# Changes to a nanobody designed against a DUF3565 protein

The target was a DUF3565 domain-containing protein from Hyphomicrobiales.

Target sequence: MWRLVVEAPFEEDIELAVIDDEGIHALIFPCQRLSGGWANALTGEMLEVHPTHWRAWKMQRCDACDLH

Starting nanobody, numbered sequentially along the chain: EVQLVESGGGLVQPGGSLRLSCAASGFTISNSHMAWFRQAPGKEREGVSGIDVGGGITYYADSVKGRFTISSDNAKNTVYLQMNSLRPEDTAVYYCARNEITPYSPRSSKITTYWGKGTLVTVSS

Every structure described here, and every gain, loss or tie in binding, was computed rather than measured.

## Round 1: P103T+T113V

The P103T+T113V variant, altered twice in CDR3, was predicted to bind about as well as the starting design, which remained the reference. Threonine at 103 only grazed target Glu48, as proline had. Thr113 had brushed target Ala26 and Ile28, whereas valine, with a methyl in place of the hydroxyl, settled against Ile28. Elsewhere, new hydrogen bonds formed to target Ile28 and His50 while packing on Val18 and Gln60 was lost, so gains and losses may have cancelled.

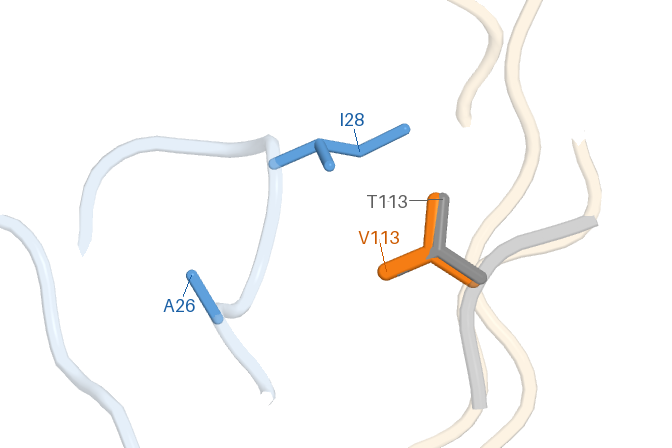
T113V beside target Ala26 and Ile28, with the old side chain in gray, the new one in orange and target residues in blue. Only one of the repeated predictions is pictured each time, with dashes for its possible hydrogen bonds; a bond that most other predictions lack is treated as absent in the text.

## Round 2: Y59T

The predicted effect of Y59T, in CDR2, was to strengthen binding, and the variant became the reference. Tyr59 had hydrogen-bonded to the backbone of target Ile28 and lain against Pro30, Leu42, Trp57 and Met59. Threonine kept only Leu42 and Met59 of these, but added the target strand residues Gln60 and Arg61, while binder Asp52 reached target Thr43. A short, β-branched side chain suits an extended backbone, and a better fit along that strand may have outweighed the loss of the ring.

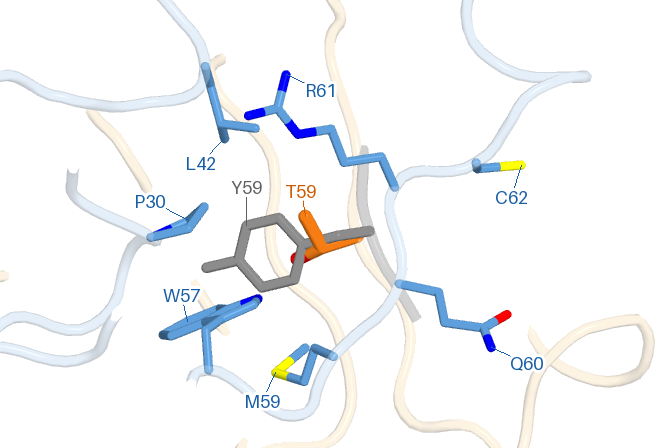
Y59T with target Pro30, Leu42, Trp57, Met59, Gln60 and Arg61.

## Round 3: T113W

With T113W in CDR3, the modelled grip on the target was looser than that of the reference. Where threonine had scarcely met target Ala26 and Ile28, tryptophan packed against both and hydrogen-bonded to the Ala26 backbone. These added contacts did not explain the decline, although accommodating so large a ring may have carried a cost.

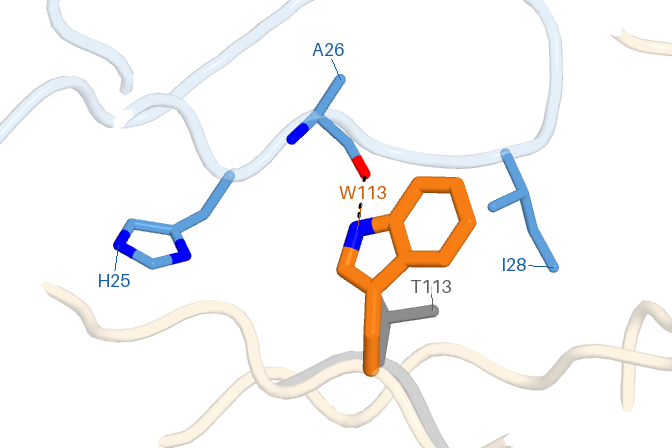
T113W near target His25, Ala26 and Ile28.

## Round 4: N99M

N99M, in CDR3, was predicted to be a major setback. Asn99 had hydrogen-bonded to the backbone of target Ala26 and Ile28 while resting against Leu27 and Ile28. With methionine, the nanobody could not be placed reliably on the target. An amide can both donate and accept hydrogen bonds, which suits an exposed stretch of backbone, and a thioether probably could not take over that role.

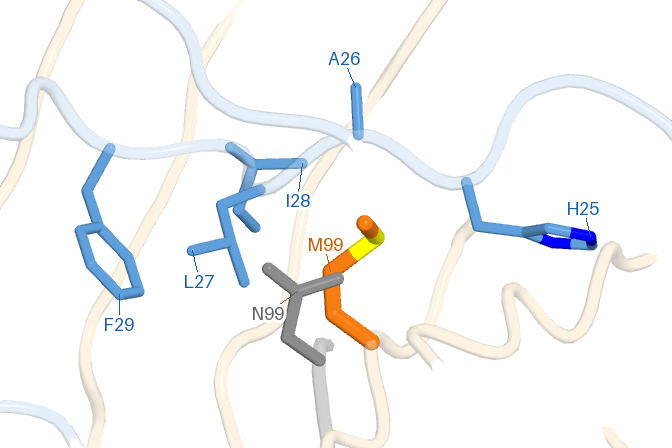
N99M alongside the target segment from His25 to Phe29.

## Round 5: I57T

The I57T variant, changed in CDR2, was expected to bind about as well as the reference and was not adopted. Both isoleucine and threonine leaned on target Leu42. The two share a β-branched shape, and the smaller, more polar residue apparently offered enough surface for this contact.

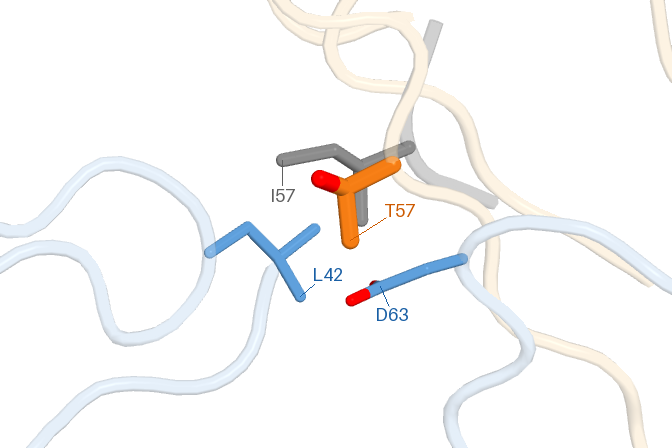
I57T with target Leu42 and Asp63.

## Round 6: N99W

The computed effect of N99W was to weaken binding greatly. No dependable arrangement of the complex emerged, so there were no new contacts to compare with the hydrogen bonds from Asn99 to target Ala26 and Ile28. Flexible methionine and rigid tryptophan had now both failed at this CDR3 position, suggesting a need for a compact polar group matched to the target backbone.

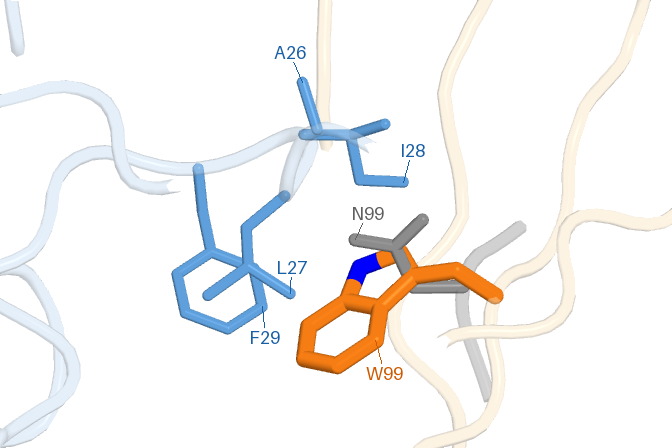
N99W beside target Ala26, Leu27, Ile28 and Phe29.

## Round 7: T58F

T58F, in CDR2, left the nanobody with a looser predicted hold on the target. The main-chain hydrogen bond between position 58 and target Cys62 survived, as such bonds require no particular side chain. The new ring reached target Asp66, but the neighbouring binder residue Thr59 lost contact with target Arg61. An aromatic ring against a carboxylate may have been poor compensation for disturbing the fit along the strand.

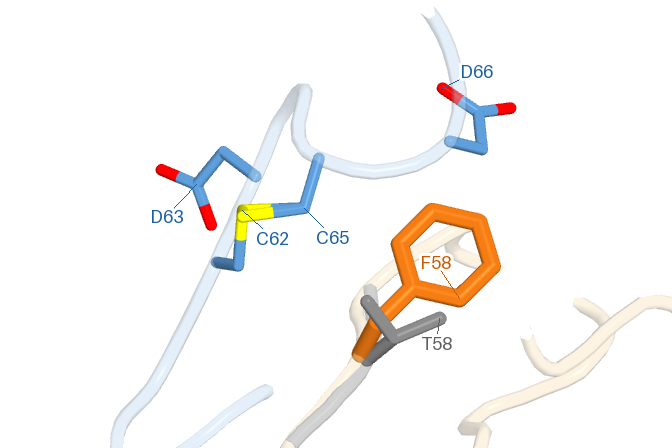
T58F with target Cys62, Asp63, Cys65 and Asp66.

## Round 8: I111L

I111L, in CDR3, was a large step backward in the predictions. Ile111 had nestled among target Val18, His25, Leu27 and Val49. Leucine kept the first three and added Ala26, but both it and binder Ser109 lost touch with target Val49. New hydrogen bonds from CDR3 to target Glu48 and His50 did not make up the difference. Because the two side chains are isomers, the result suggested that this largely nonpolar patch was sensitive to the position of the branch.

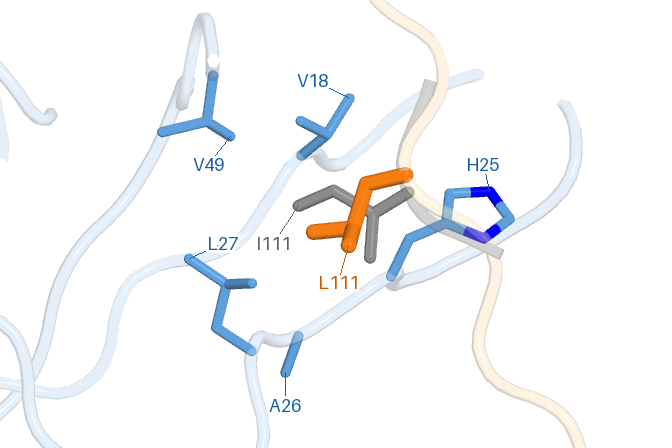
I111L among target Val18, His25, Ala26, Leu27 and Val49.

## Round 9: I111D

The I111D variant was predicted to bind far worse than the reference. In place of isoleucine's fit against target Val18, His25, Leu27 and Val49, there was no trustworthy model of the complex. Burying aspartate there would strip water from a charged group while offering it mostly hydrocarbon, a likely reason for the loss.

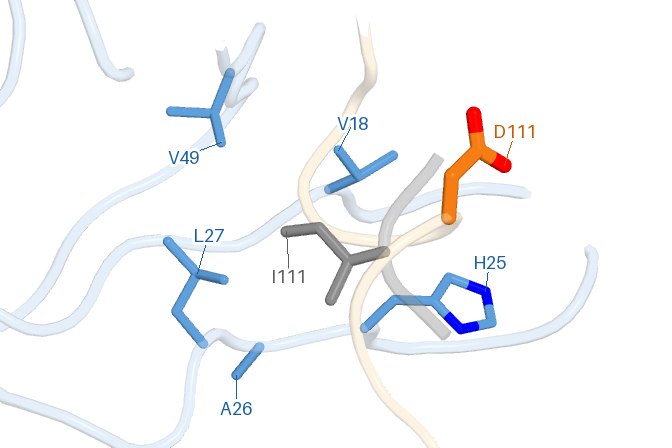
I111D with target Val18, His25, Leu27 and Val49.

## Round 10: I111E

I111E sharply weakened predicted binding, and again no bound arrangement could be assigned with confidence. Glutamate reaches one methylene farther than aspartate but brings the same charge to the patch that isoleucine had filled. Together, the three replacements implied that position 111 needed both nonpolar character and a particular shape.

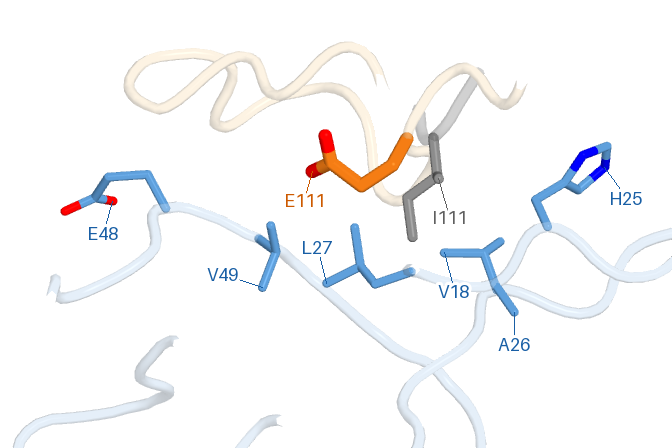
I111E with target Val18, His25, Leu27, Glu48 and Val49.

## Round 11: P103K

With P103K in CDR3, the computed grip was neither tighter nor looser, and the reference stood. Pro103 had rested against target Glu48 in this reference, and lysine kept that contact while adding a salt bridge. Ion pairs often yield little when water competes for both charges. Any benefit may also have been offset elsewhere, since binder Asp52, Ser109 and Ile111 lost packing on target Thr43, Val49 and Val18, respectively.

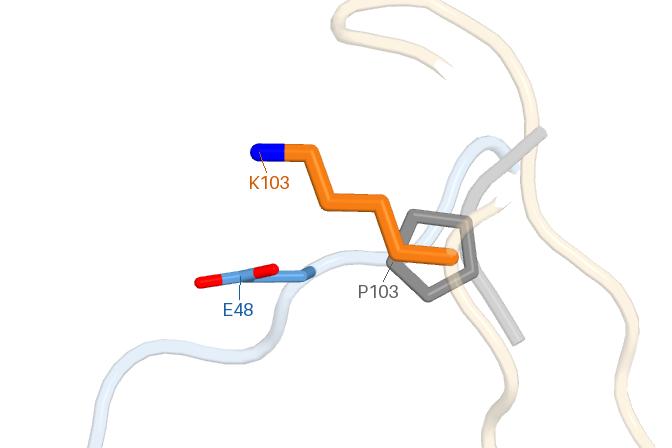
P103K beside target Glu48.

## Round 12: D52S+S105R

D52S+S105R, spanning CDR2 and CDR3, was a predicted setback. At position 52, serine touched target Leu42 where aspartate had touched Thr43. Ser105 had skimmed target His50, but arginine found no lasting partner, and the backbone of binder Pro106 lost its hydrogen bond to that histidine. That loss was a plausible cause, although the effects of the two changes could not be separated.

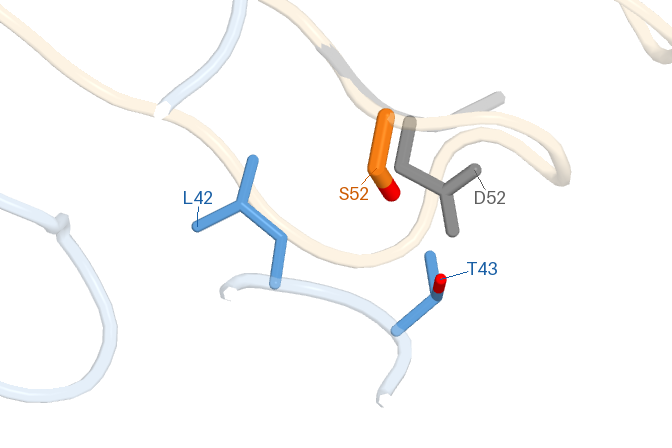
D52S with target Leu42 and Thr43.

## Round 13: A97G

The A97G variant, changed at the base of CDR3, was expected to bind less well than the reference. Alanine and glycine each made only marginal contact with target Ile28, so the contacts offered no explanation. Glycine's greater backbone freedom may have left the loop less well supported.

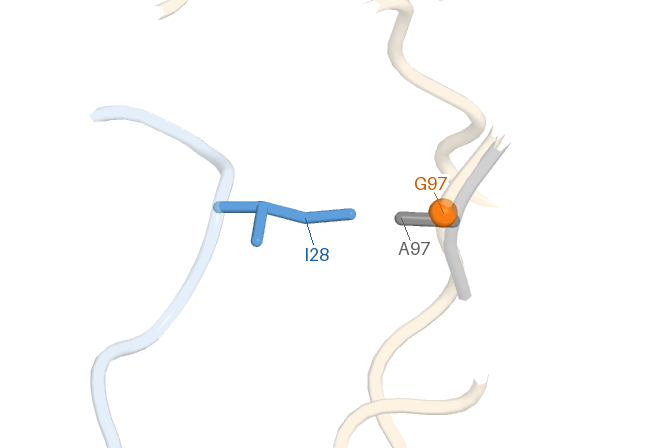
A97G near target Ile28.

## Round 14: S108L

S108L, in CDR3, left predicted binding essentially as it was and was not carried forward. Leucine, like serine before it, lay just within reach of target His50. The extra hydrocarbon apparently found no target surface to cover.

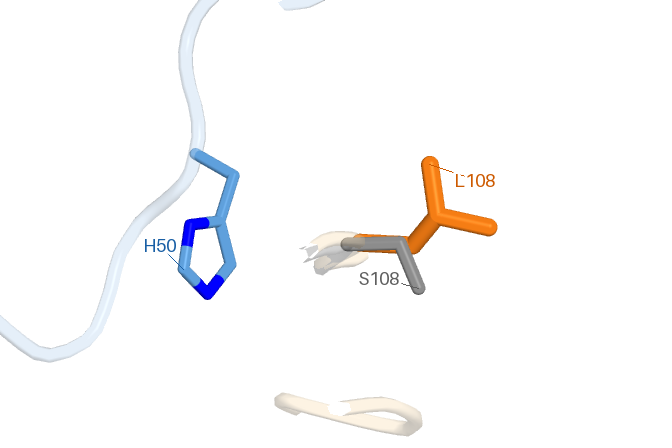
S108L near target His50.

## Round 15: H33R

The modelled grip of the H33R variant, changed in CDR1, was far looser than before. His33 had lain against target Ile28 and Phe29, whereas arginine kept only Phe29. A compact ring probably suited these nonpolar loop residues better than a long, flexible chain whose charged tip is costly to remove from water.

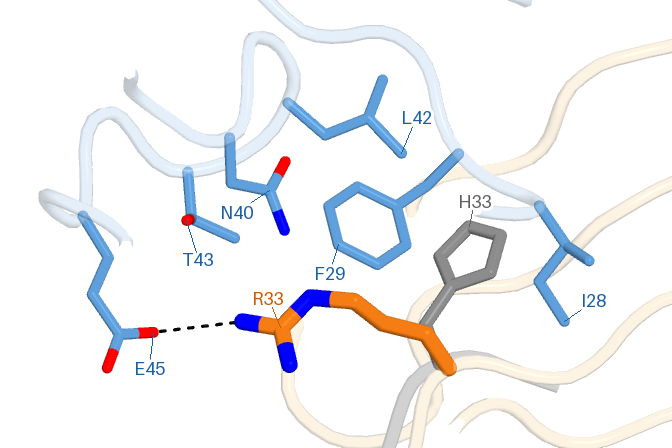
H33R with target Ile28, Phe29, Asn40, Leu42, Thr43 and Glu45.

## Round 16: H33Y+T58A

H33Y+T58A, in CDR1 and CDR2, was a predicted improvement, and both changes joined Y59T in the reference. Tyr33 kept histidine's contacts with target Ile28 and Phe29 and extended to Pro30 and Leu42. Ala58 preserved the main-chain hydrogen bond to target Cys62. Nearby, binder Asp52 shifted from target Thr43 to Leu42, while binder Ile57 and Ala35 lost contact with target Leu42 and Ile28, respectively. Broader aromatic coverage of the nonpolar surface was an attractive explanation, but neither change was tested alone.

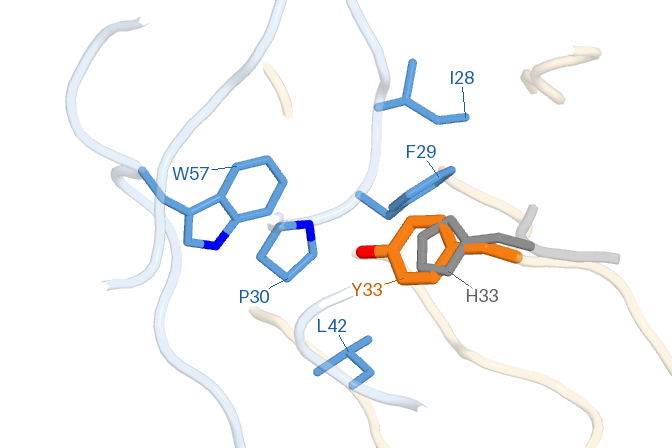
H33Y with target Ile28, Phe29, Pro30, Leu42 and Trp57.

## Round 17: D52Q

The D52Q variant, changed in CDR2, was predicted to bind better and became the reference. Asp52 had touched only target Leu42. Glutamine retained that contact, added Thr43 and formed a hydrogen bond to Asn40. Binder Ile57 also regained target Leu42, though binder Thr59 lost its packing on target Gln60. The longer, neutral side chain could plausibly lie across the leucine at less cost than a carboxylate while carrying its amide to a polar partner.

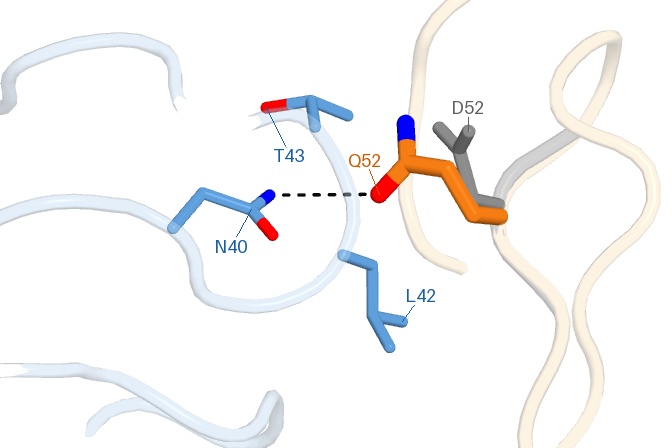
D52Q with target Asn40, Leu42 and Thr43.

## The design with H33Y+D52Q+T58A+Y59T

The best design overall carried H33Y+D52Q+T58A+Y59T and was predicted to bind far better than the starting nanobody, with a confidently modelled interface. All the retained changes lay in CDR1 and CDR2.

Final sequence: EVQLVESGGGLVQPGGSLRLSCAASGFTISNSYMAWFRQAPGKEREGVSGIQVGGGIATYADSVKGRFTISSDNAKNTVYLQMNSLRPEDTAVYYCARNEITPYSPRSSKITTYWGKGTLVTVSS

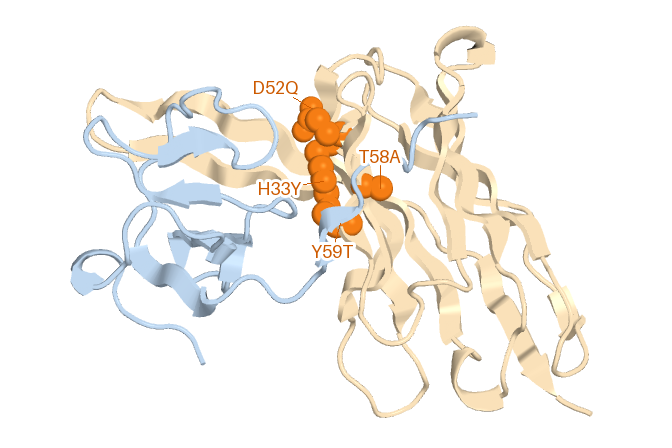
The whole final complex, with the target in pale blue, the binder in pale orange and the side chains that differ from the start as orange spheres.

## What the target wanted from a binder

The predictions favored keeping two anchors in CDR3: the small amide of Asn99 against the backbone of target Ala26 and Ile28, and the β-branched hydrocarbon of Ile111 among target Val18, His25, Leu27 and Val49. Around target Leu42, the favored design offered an aromatic ring at binder position 33 and a neutral amide at 52 long enough to reach target Asn40. It had small residues at 58 and 59, where the main chain of binder Ala58 and Tyr60 paired with that of target Cys62 and Gln60.

The predictions argued against larger nonpolar residues at binder position 99, leucine or an acid at 111, arginine at 33, bulky rings at 58 and 113, and glycine at 97. Positions 57, 103 and 108 tolerated the replacements tried without benefit. Added contacts alone were a poor guide to predicted binding, which appeared to depend more on matching each side chain's shape and polarity to the surface it faced.